The target is a bacterial nucleotidyltransferase family protein.

Target sequence: MNSISLSQEAINELINGLLLIMKNNLAAIVLYGSVARGTDSAESDVDVAVLLKQSLSSEQEDGLSELMVNLNLKYGRVFSIVDIEEKMYEQWKEVVPFYKNLSKEGNKLWTAA

Starting minibinder sequence: SESEKEAIIERFESMKDRIENIAEKPKEEVEESDDGDSEEEKEERKERIKTMGRRLKNKLIEIRKEMLEN

Backbone model:
Amino acid sequence: MNSISLSQEAINELINGLLLIMKNNLAAIVLYGSVARGTDSAESDVDVAVLLKQSLSSEQEDGLSELMVNLNLKYGRVFSIVDIEEKMYEQWKEVVPFYKNLSKEGNKLWTAA
Amino acid sequence: SESEKEAIIERFESMKDRIENIAEKPKEEVEESDDGDSEEEKEERKERIKTMGRRLKNKLIEIRKEMLEN
């Protein structure tokens, strides 16, 4: 892990919260942006990509929103969590700039397997 | 490629709706919480969540550019 300012406690809570919310839908949790590069500060957003096997359900969308709010209130950080369908990511990661950058600099915090 | 753009746009509409719901959550959580916090502490929580909403919205704009621009 490359972060300068993000505690292991916060990372563990993020991972456990996502696992509880997504269950079997979760393929991977990927950290990217300044935190993944190790150039973050305490004021930086925590950029997270969640790779999913299928689209979010309404329940999962609600849970994700609650998790982001709770992490912000507890740790004072903005967790920017975007959901990405694993099939689309694999199909386009050599073409779409966002997926390409995620593939190059992303730090997998958790992966199904 | 036109169907690729439609798929990307559809995904962003879903994420946009989620961001708008997050912007509504600060008022609901603070107003309905049963706590002993002072009014100053409640205002601090509201401001943190409002700031989070703005930063998430800006992040979405940035990501949309990286997914749609050549």

Every structure and binding effect described here is inferred by computation, not observed in an experiment.

Problem: Determine whether predicted binding rises after Glu4Tyr, in the binder's first helix.

Solution: Yes, it rises sharply. Glu4 rests against the target's Trp92. Tyrosine keeps that contact, adds packing against Met88 and Tyr99, and hydrogen-bonds to Tyr99. An aromatic ring probably suits this greasy patch better than a carboxylate does. Elsewhere, the binder's Arg18 and Lys59 gain salt bridges to the target's Glu61 and Asp45, respectively, and its Leu56 meets the target's Met68. This candidate becomes the running best.

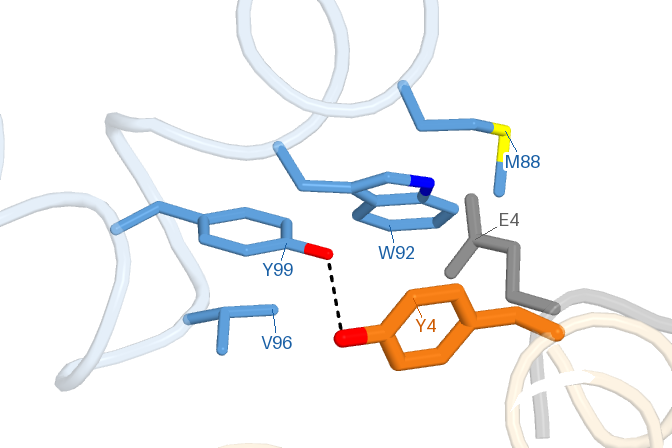
Glu4Tyr beside the target's Met88, Trp92, Val96 and Tyr99, with the old side chain gray, the new one orange and target residues blue. Throughout, dashed lines are the polar contacts of just the one model drawn; the text counts only contacts that most of the models share.

Problem: Is the Arg11Glu candidate predicted to bind more strongly or more weakly?

Solution: Much more weakly. Arg11, in the first helix, forms a salt bridge with the target's Asp83. With glutamate there, the binder has no reliable modelled position on the target. Placing a negative charge beside an aspartate plausibly turns attraction into repulsion. Arg11 stays.

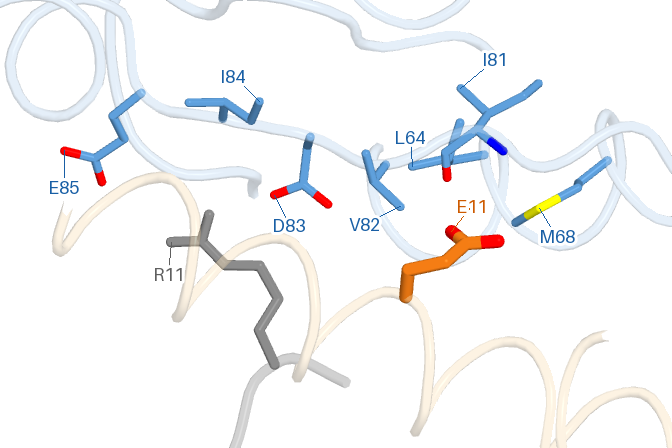
Arg11Glu laid onto the earlier pose, near target residues including Val82, Asp83 and Glu85.

Problem: Does Tyr4Phe make this a weaker binder in the model?

Solution: No, predicted binding is essentially unchanged. Phenylalanine gives up the hydrogen bond to the target's Tyr99, but still lies against Met88, Trp92 and Tyr99 and also reaches Val96. This suggests that the ring matters more than the hydroxyl. The running best keeps Tyr4.

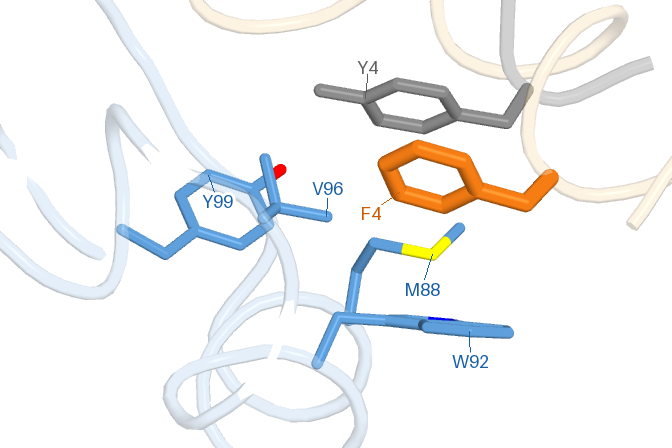
Tyr4Phe among the target's Met88, Trp92, Val96 and Tyr99.

Problem: Following Ile19Val, how does predicted binding compare with the running best?

Solution: It is comparable. Ile19, in the first helix, touches the target's Val69. The shorter valine makes no lasting contact, while the binder's Ile22 picks up the target's Met68. The lost contact may be minor, or offset by the new one. Ile19 is retained.

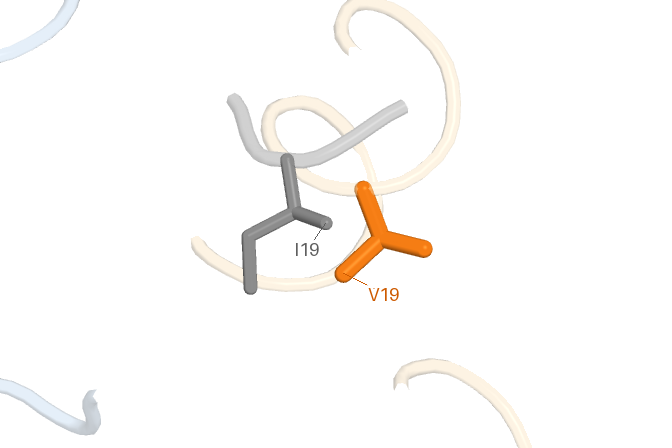
Ile19Val, with no target residue close enough to be drawn.

Problem: Determine whether computed binding rises after Ile22Gly.

Solution: No, it falls steeply. Ile22 extends from the first helix to lie against Ser65, Glu66 and Val69 on a target helix. The glycine candidate yields no trustworthy pose. Glycine removes the side chain and tends to destabilize helices, so lost packing and a looser backbone could both contribute. The mutation is dropped.

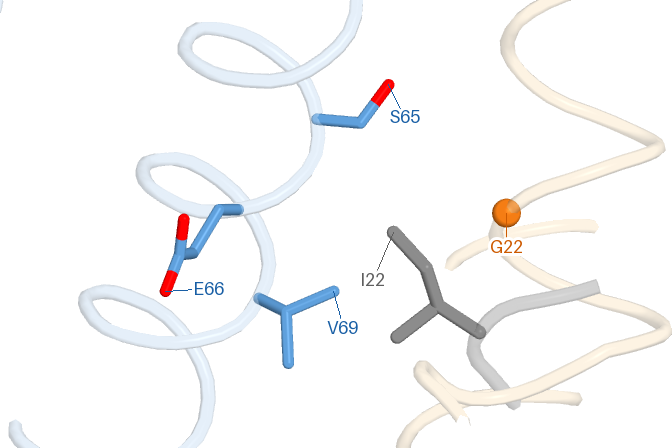
Ile22Gly opposite the target's Ser65, Glu66 and Val69.

Problem: Pick the right word for the Arg48Lys candidate's predicted binding: stronger or weaker?

Solution: Neither; it is about equal. Arg48, in the second helix, hydrogen-bonds to the backbone of the target's Leu73. Lysine leans against Leu73 instead, and the binder's Met67 gains contact with the target's Ile84. The hydrogen bond appears replaceable, but the running best keeps Arg48.

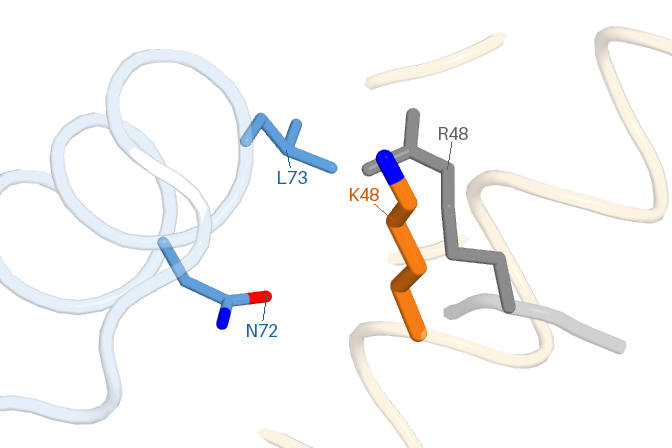
Arg48Lys next to the target's Asn72 and Leu73.

Problem: Is Ser1Leu expected to weaken binding?

Solution: Yes, it is predicted to be weaker. Neither serine nor leucine makes steady contact with the target from this loop position at the binder's N terminus, so the contacts do not explain the decline. Ser1 stays.

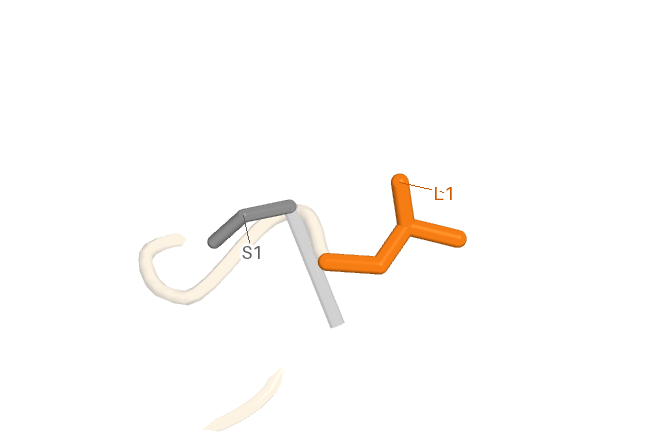
Ser1Leu, with no target residue near enough to be shown.

Problem: Following Arg18Met, how does the candidate's modelled binding compare with the running best?

Solution: It is far worse. Arg18, in the first helix, lies along the target's Glu61 and Ser65 and forms salt bridges with Glu61 and Asp62. With methionine, no dependable pose emerges. Methionine is long and flexible but uncharged, which suggests that this acidic patch needs a positive partner. Arg18 is kept.

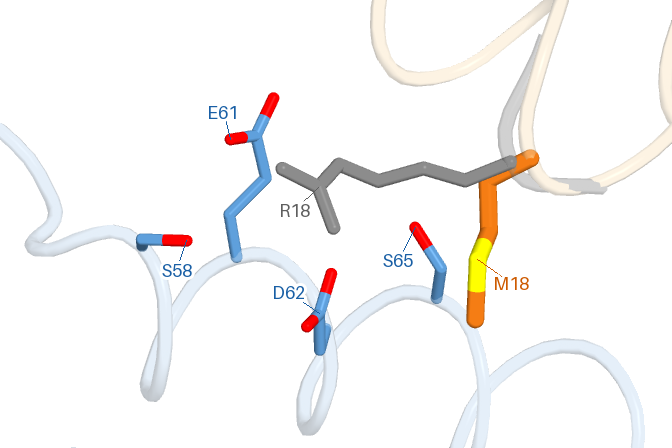
Arg18Met facing the target's Ser58, Glu61, Asp62 and Ser65.

Problem: Determine whether expected binding rises after Leu56Ser.

Solution: No, it drops a long way. Leu56, in the second helix, nestles against the target's Met68. The serine candidate cannot be placed on the target with confidence. A small polar side chain probably leaves this hydrophobic spot poorly covered, and it may also support the binder's helix less well. Leu56 remains.

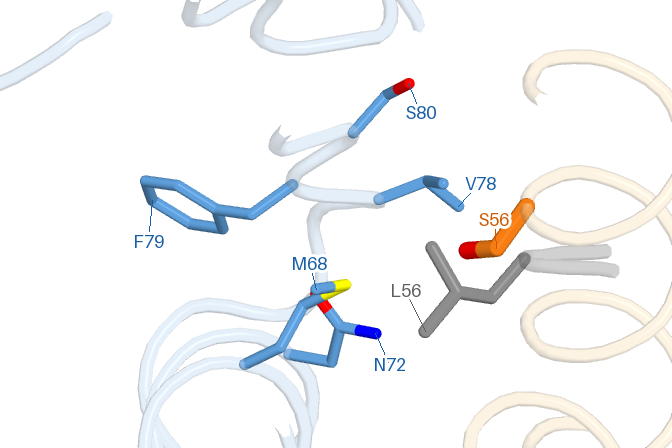
Leu56Ser near the target's Met68, Asn72, Val78, Phe79 and Ser80.

Problem: Which word fits the Pro26Lys candidate's predicted binding, stronger or weaker?

Solution: Stronger, by a wide margin. Pro26, in the first helix, has no lasting contact with the target. Lysine forms a salt bridge with the target's Glu66, hydrogen-bonds to Asn70 and lies across Val69 and Leu73. It seems well matched to this mixed surface, offering a hydrocarbon stem to the nonpolar residues and a charged tip to the polar ones. Removing proline may also help the helix. Although the binder's Arg48 loses its hydrogen bond to the target's Leu73, this candidate becomes the running best, carrying Glu4Tyr+Pro26Lys.

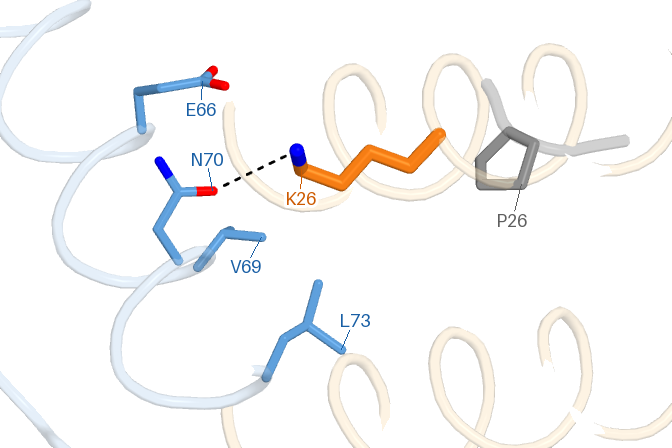
Pro26Lys alongside the target's Glu66, Val69, Asn70 and Leu73.

Problem: Does Lys25Arg weaken predicted binding?

Solution: No, it is about the same. Lys25, in the first helix, does not consistently reach the target, whereas arginine forms a salt bridge with the target's Glu66. The binder's Lys26 already pairs with that glutamate, which may be why another partner adds little. Lys25 stays.

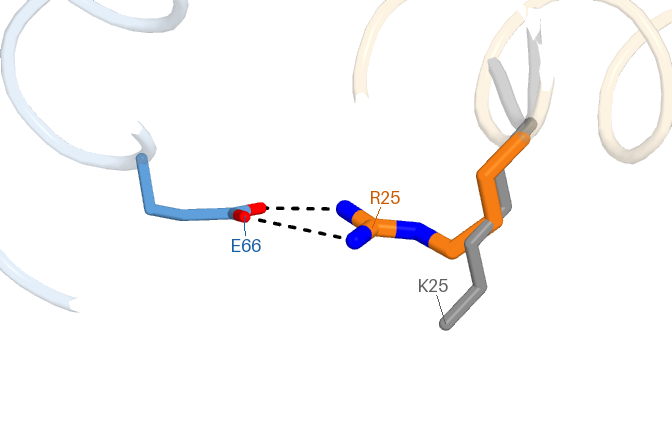
Lys25Arg beside the target's Glu66.

Problem: Following Glu69Ala, how does computed binding compare with the running best?

Solution: The two are on a par. The binder's Glu69 sits in a loop near its C terminus and only grazes the target's Val96 and Pro97. Alanine does the same, so this side chain seems to contribute little. The mutation is not carried forward.

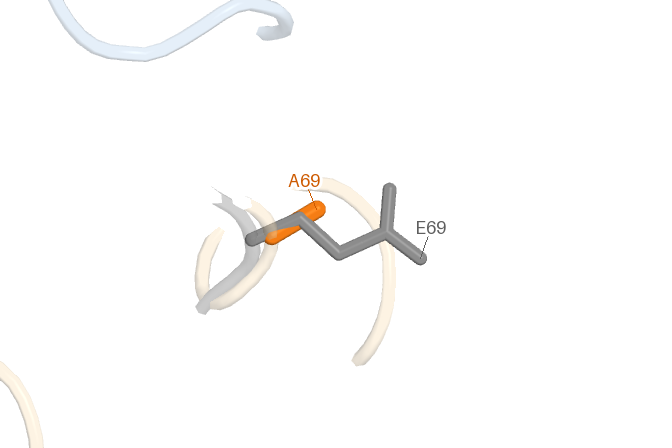
Glu69Ala, with no target residue within drawing range.

Problem: Determine whether modelled binding rises after Glu44Ala.

Solution: No, it stays flat. This position in the second helix makes no steady contact with the target as either glutamate or alanine, consistent with the lack of effect. Glu44 is retained.

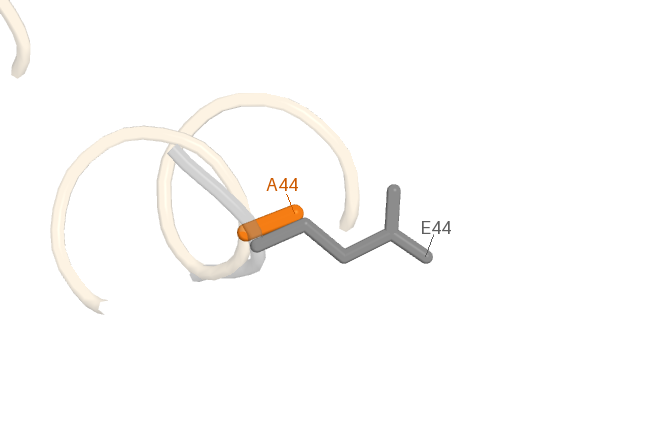
Glu44Ala, with no target residue close enough to appear.

Problem: Is the Ile22Val candidate's expected binding stronger or weaker?

Solution: Neither; it is roughly equal. Like isoleucine, valine sits against the target's Ser65, Glu66 and Val69. Nearby, the binder's Ile19 shifts from the target's Val69 to Met68, and its Lys26 loses touch with the target's Leu73. Set beside the glycine result, this suggests that a branched hydrophobic side chain serves here even when one carbon shorter. Ile22 stays.

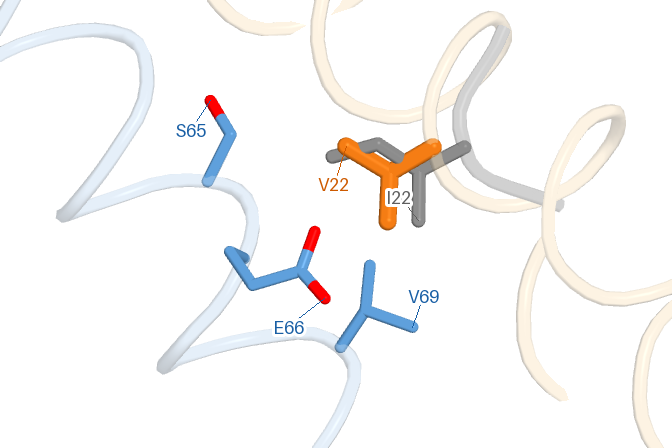
Ile22Val against the target's Ser65, Glu66 and Val69.

Problem: Does Glu20Gln make this a weaker binder in the prediction?

Solution: No, computed binding is essentially unchanged. Neither side chain engages the target from this position in the first helix, so removing the charge apparently matters little. The running best keeps Glu20.

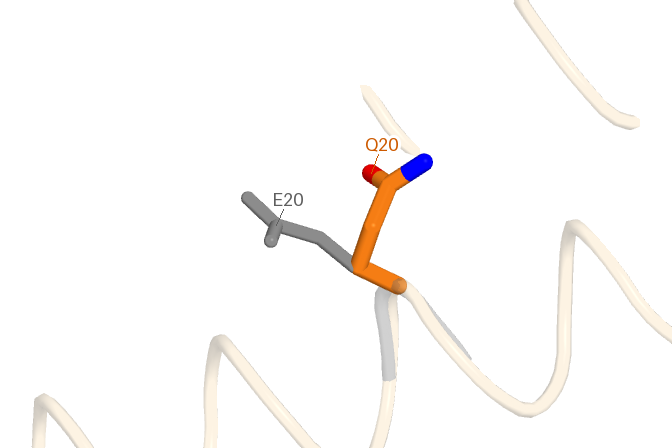
Glu20Gln, with no target residue near enough to be drawn.

Problem: Following Arg18Lys, how does predicted binding compare with the running best?

Solution: It is similar. Arginine forms salt bridges with the target's Glu61 and Asp62. Lysine keeps the bridge to Asp62 and lies along Glu61 and Ser65, while the binder's Ser14 loses its hydrogen bond to the target's Glu61. Given the methionine result, positive charge looks like the main requirement here. Arg18 remains.

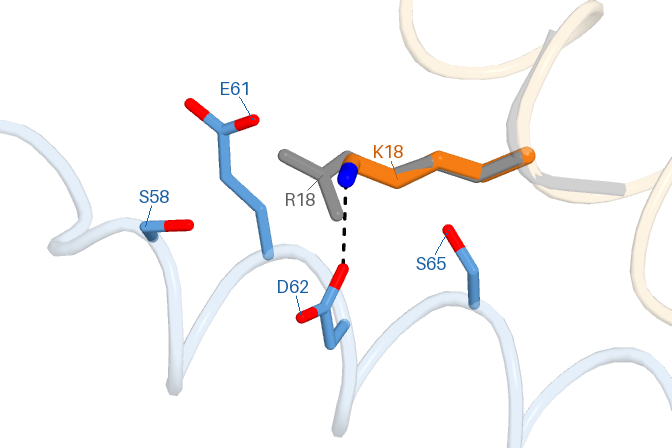
Arg18Lys facing the target's Ser58, Glu61, Asp62 and Ser65.

Problem: Determine whether computed binding rises after Arg11Lys.

Solution: No, it holds level. In the running best, Arg11 rests against the target's Glu61 and Asp83 and forms salt bridges with both. Lysine keeps the Asp83 bridge and hydrogen-bonds to that residue's backbone. Neither it nor the binder's Ser14 bonds to the target's Glu61, so engaging Asp83 may be enough. Arg11 is kept.

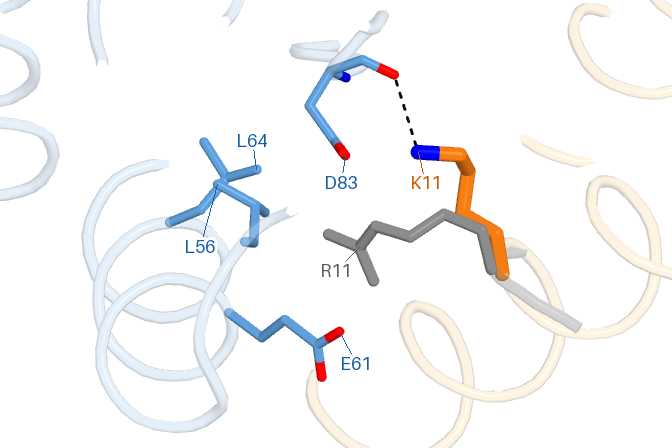
Arg11Lys near the target's Leu56, Glu61, Leu64 and Asp83.

Problem: Pick the right word for the Arg11Asn candidate's modelled binding: stronger or weaker?

Solution: Neither; it is about equal. Asparagine replaces arginine's salt bridges with a hydrogen bond to the target's Asp83. The binder's Tyr4 and Ser14 also lose their hydrogen bonds to the target's Tyr99 and Glu61, respectively. Since a neutral donor is tolerated, glutamate's poor showing here probably reflects its negative charge more than the loss of a positive one. Arg11 stays.

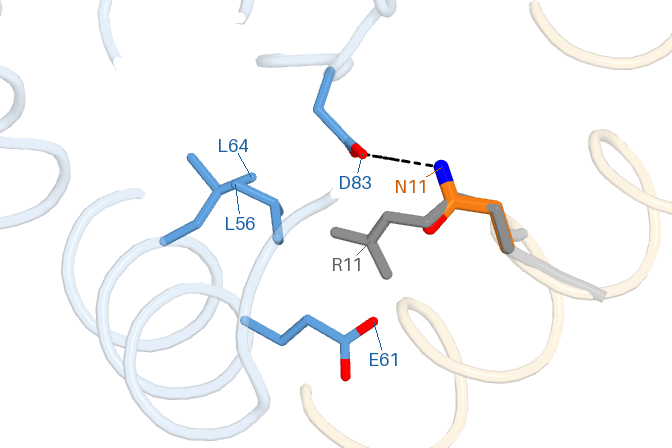
Arg11Asn near the target's Leu56, Glu61, Leu64 and Asp83.

The best design overall is Glu4Tyr+Pro26Lys, which has a confidently modelled interface and is predicted to bind far better than the starting design.

Final sequence: SESYKEAIIERFESMKDRIENIAEKKKEEVEESDDGDSEEEKEERKERIKTMGRRLKNKLIEIRKEMLEN

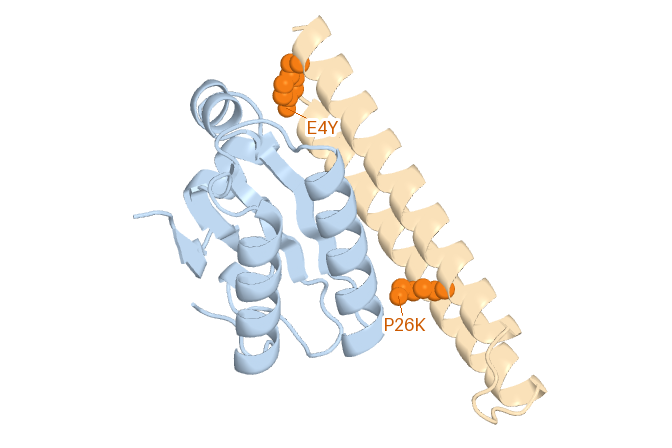
The final complex, with the target pale blue, the binder pale orange and the side chains of Tyr4 and Lys26 as orange spheres.

Along the binder's first helix, the predictions favor an aromatic ring at position 4, tyrosine or phenylalanine, against the target's Met88 and Tyr99. Position 11 accepts arginine, lysine or asparagine facing the target's Asp83, while position 18 appears to need a positive charge for the target's Glu61 and Asp62. Isoleucine or valine suits position 22, against the target's Val69, and lysine at position 26 spans the target's Glu66, Val69, Asn70 and Leu73.

In the second helix, the predictions favor keeping Leu56 against the target's Met68. The binder's Met52 also contacts the target's Val69 and Leu73, its Lys59 pairs with the target's Asp45 and Asp47, and its Ile63 and Met67 meet the target's Phe98, though these positions are untested.

The predictions argue against a negative charge at binder position 11, loss of the charge at 18, glycine at 22, serine at 56 and, for unclear reasons, leucine at 1. The mutations tried at positions 19, 20, 25, 44, 48 and 69 leave computed binding about where it is.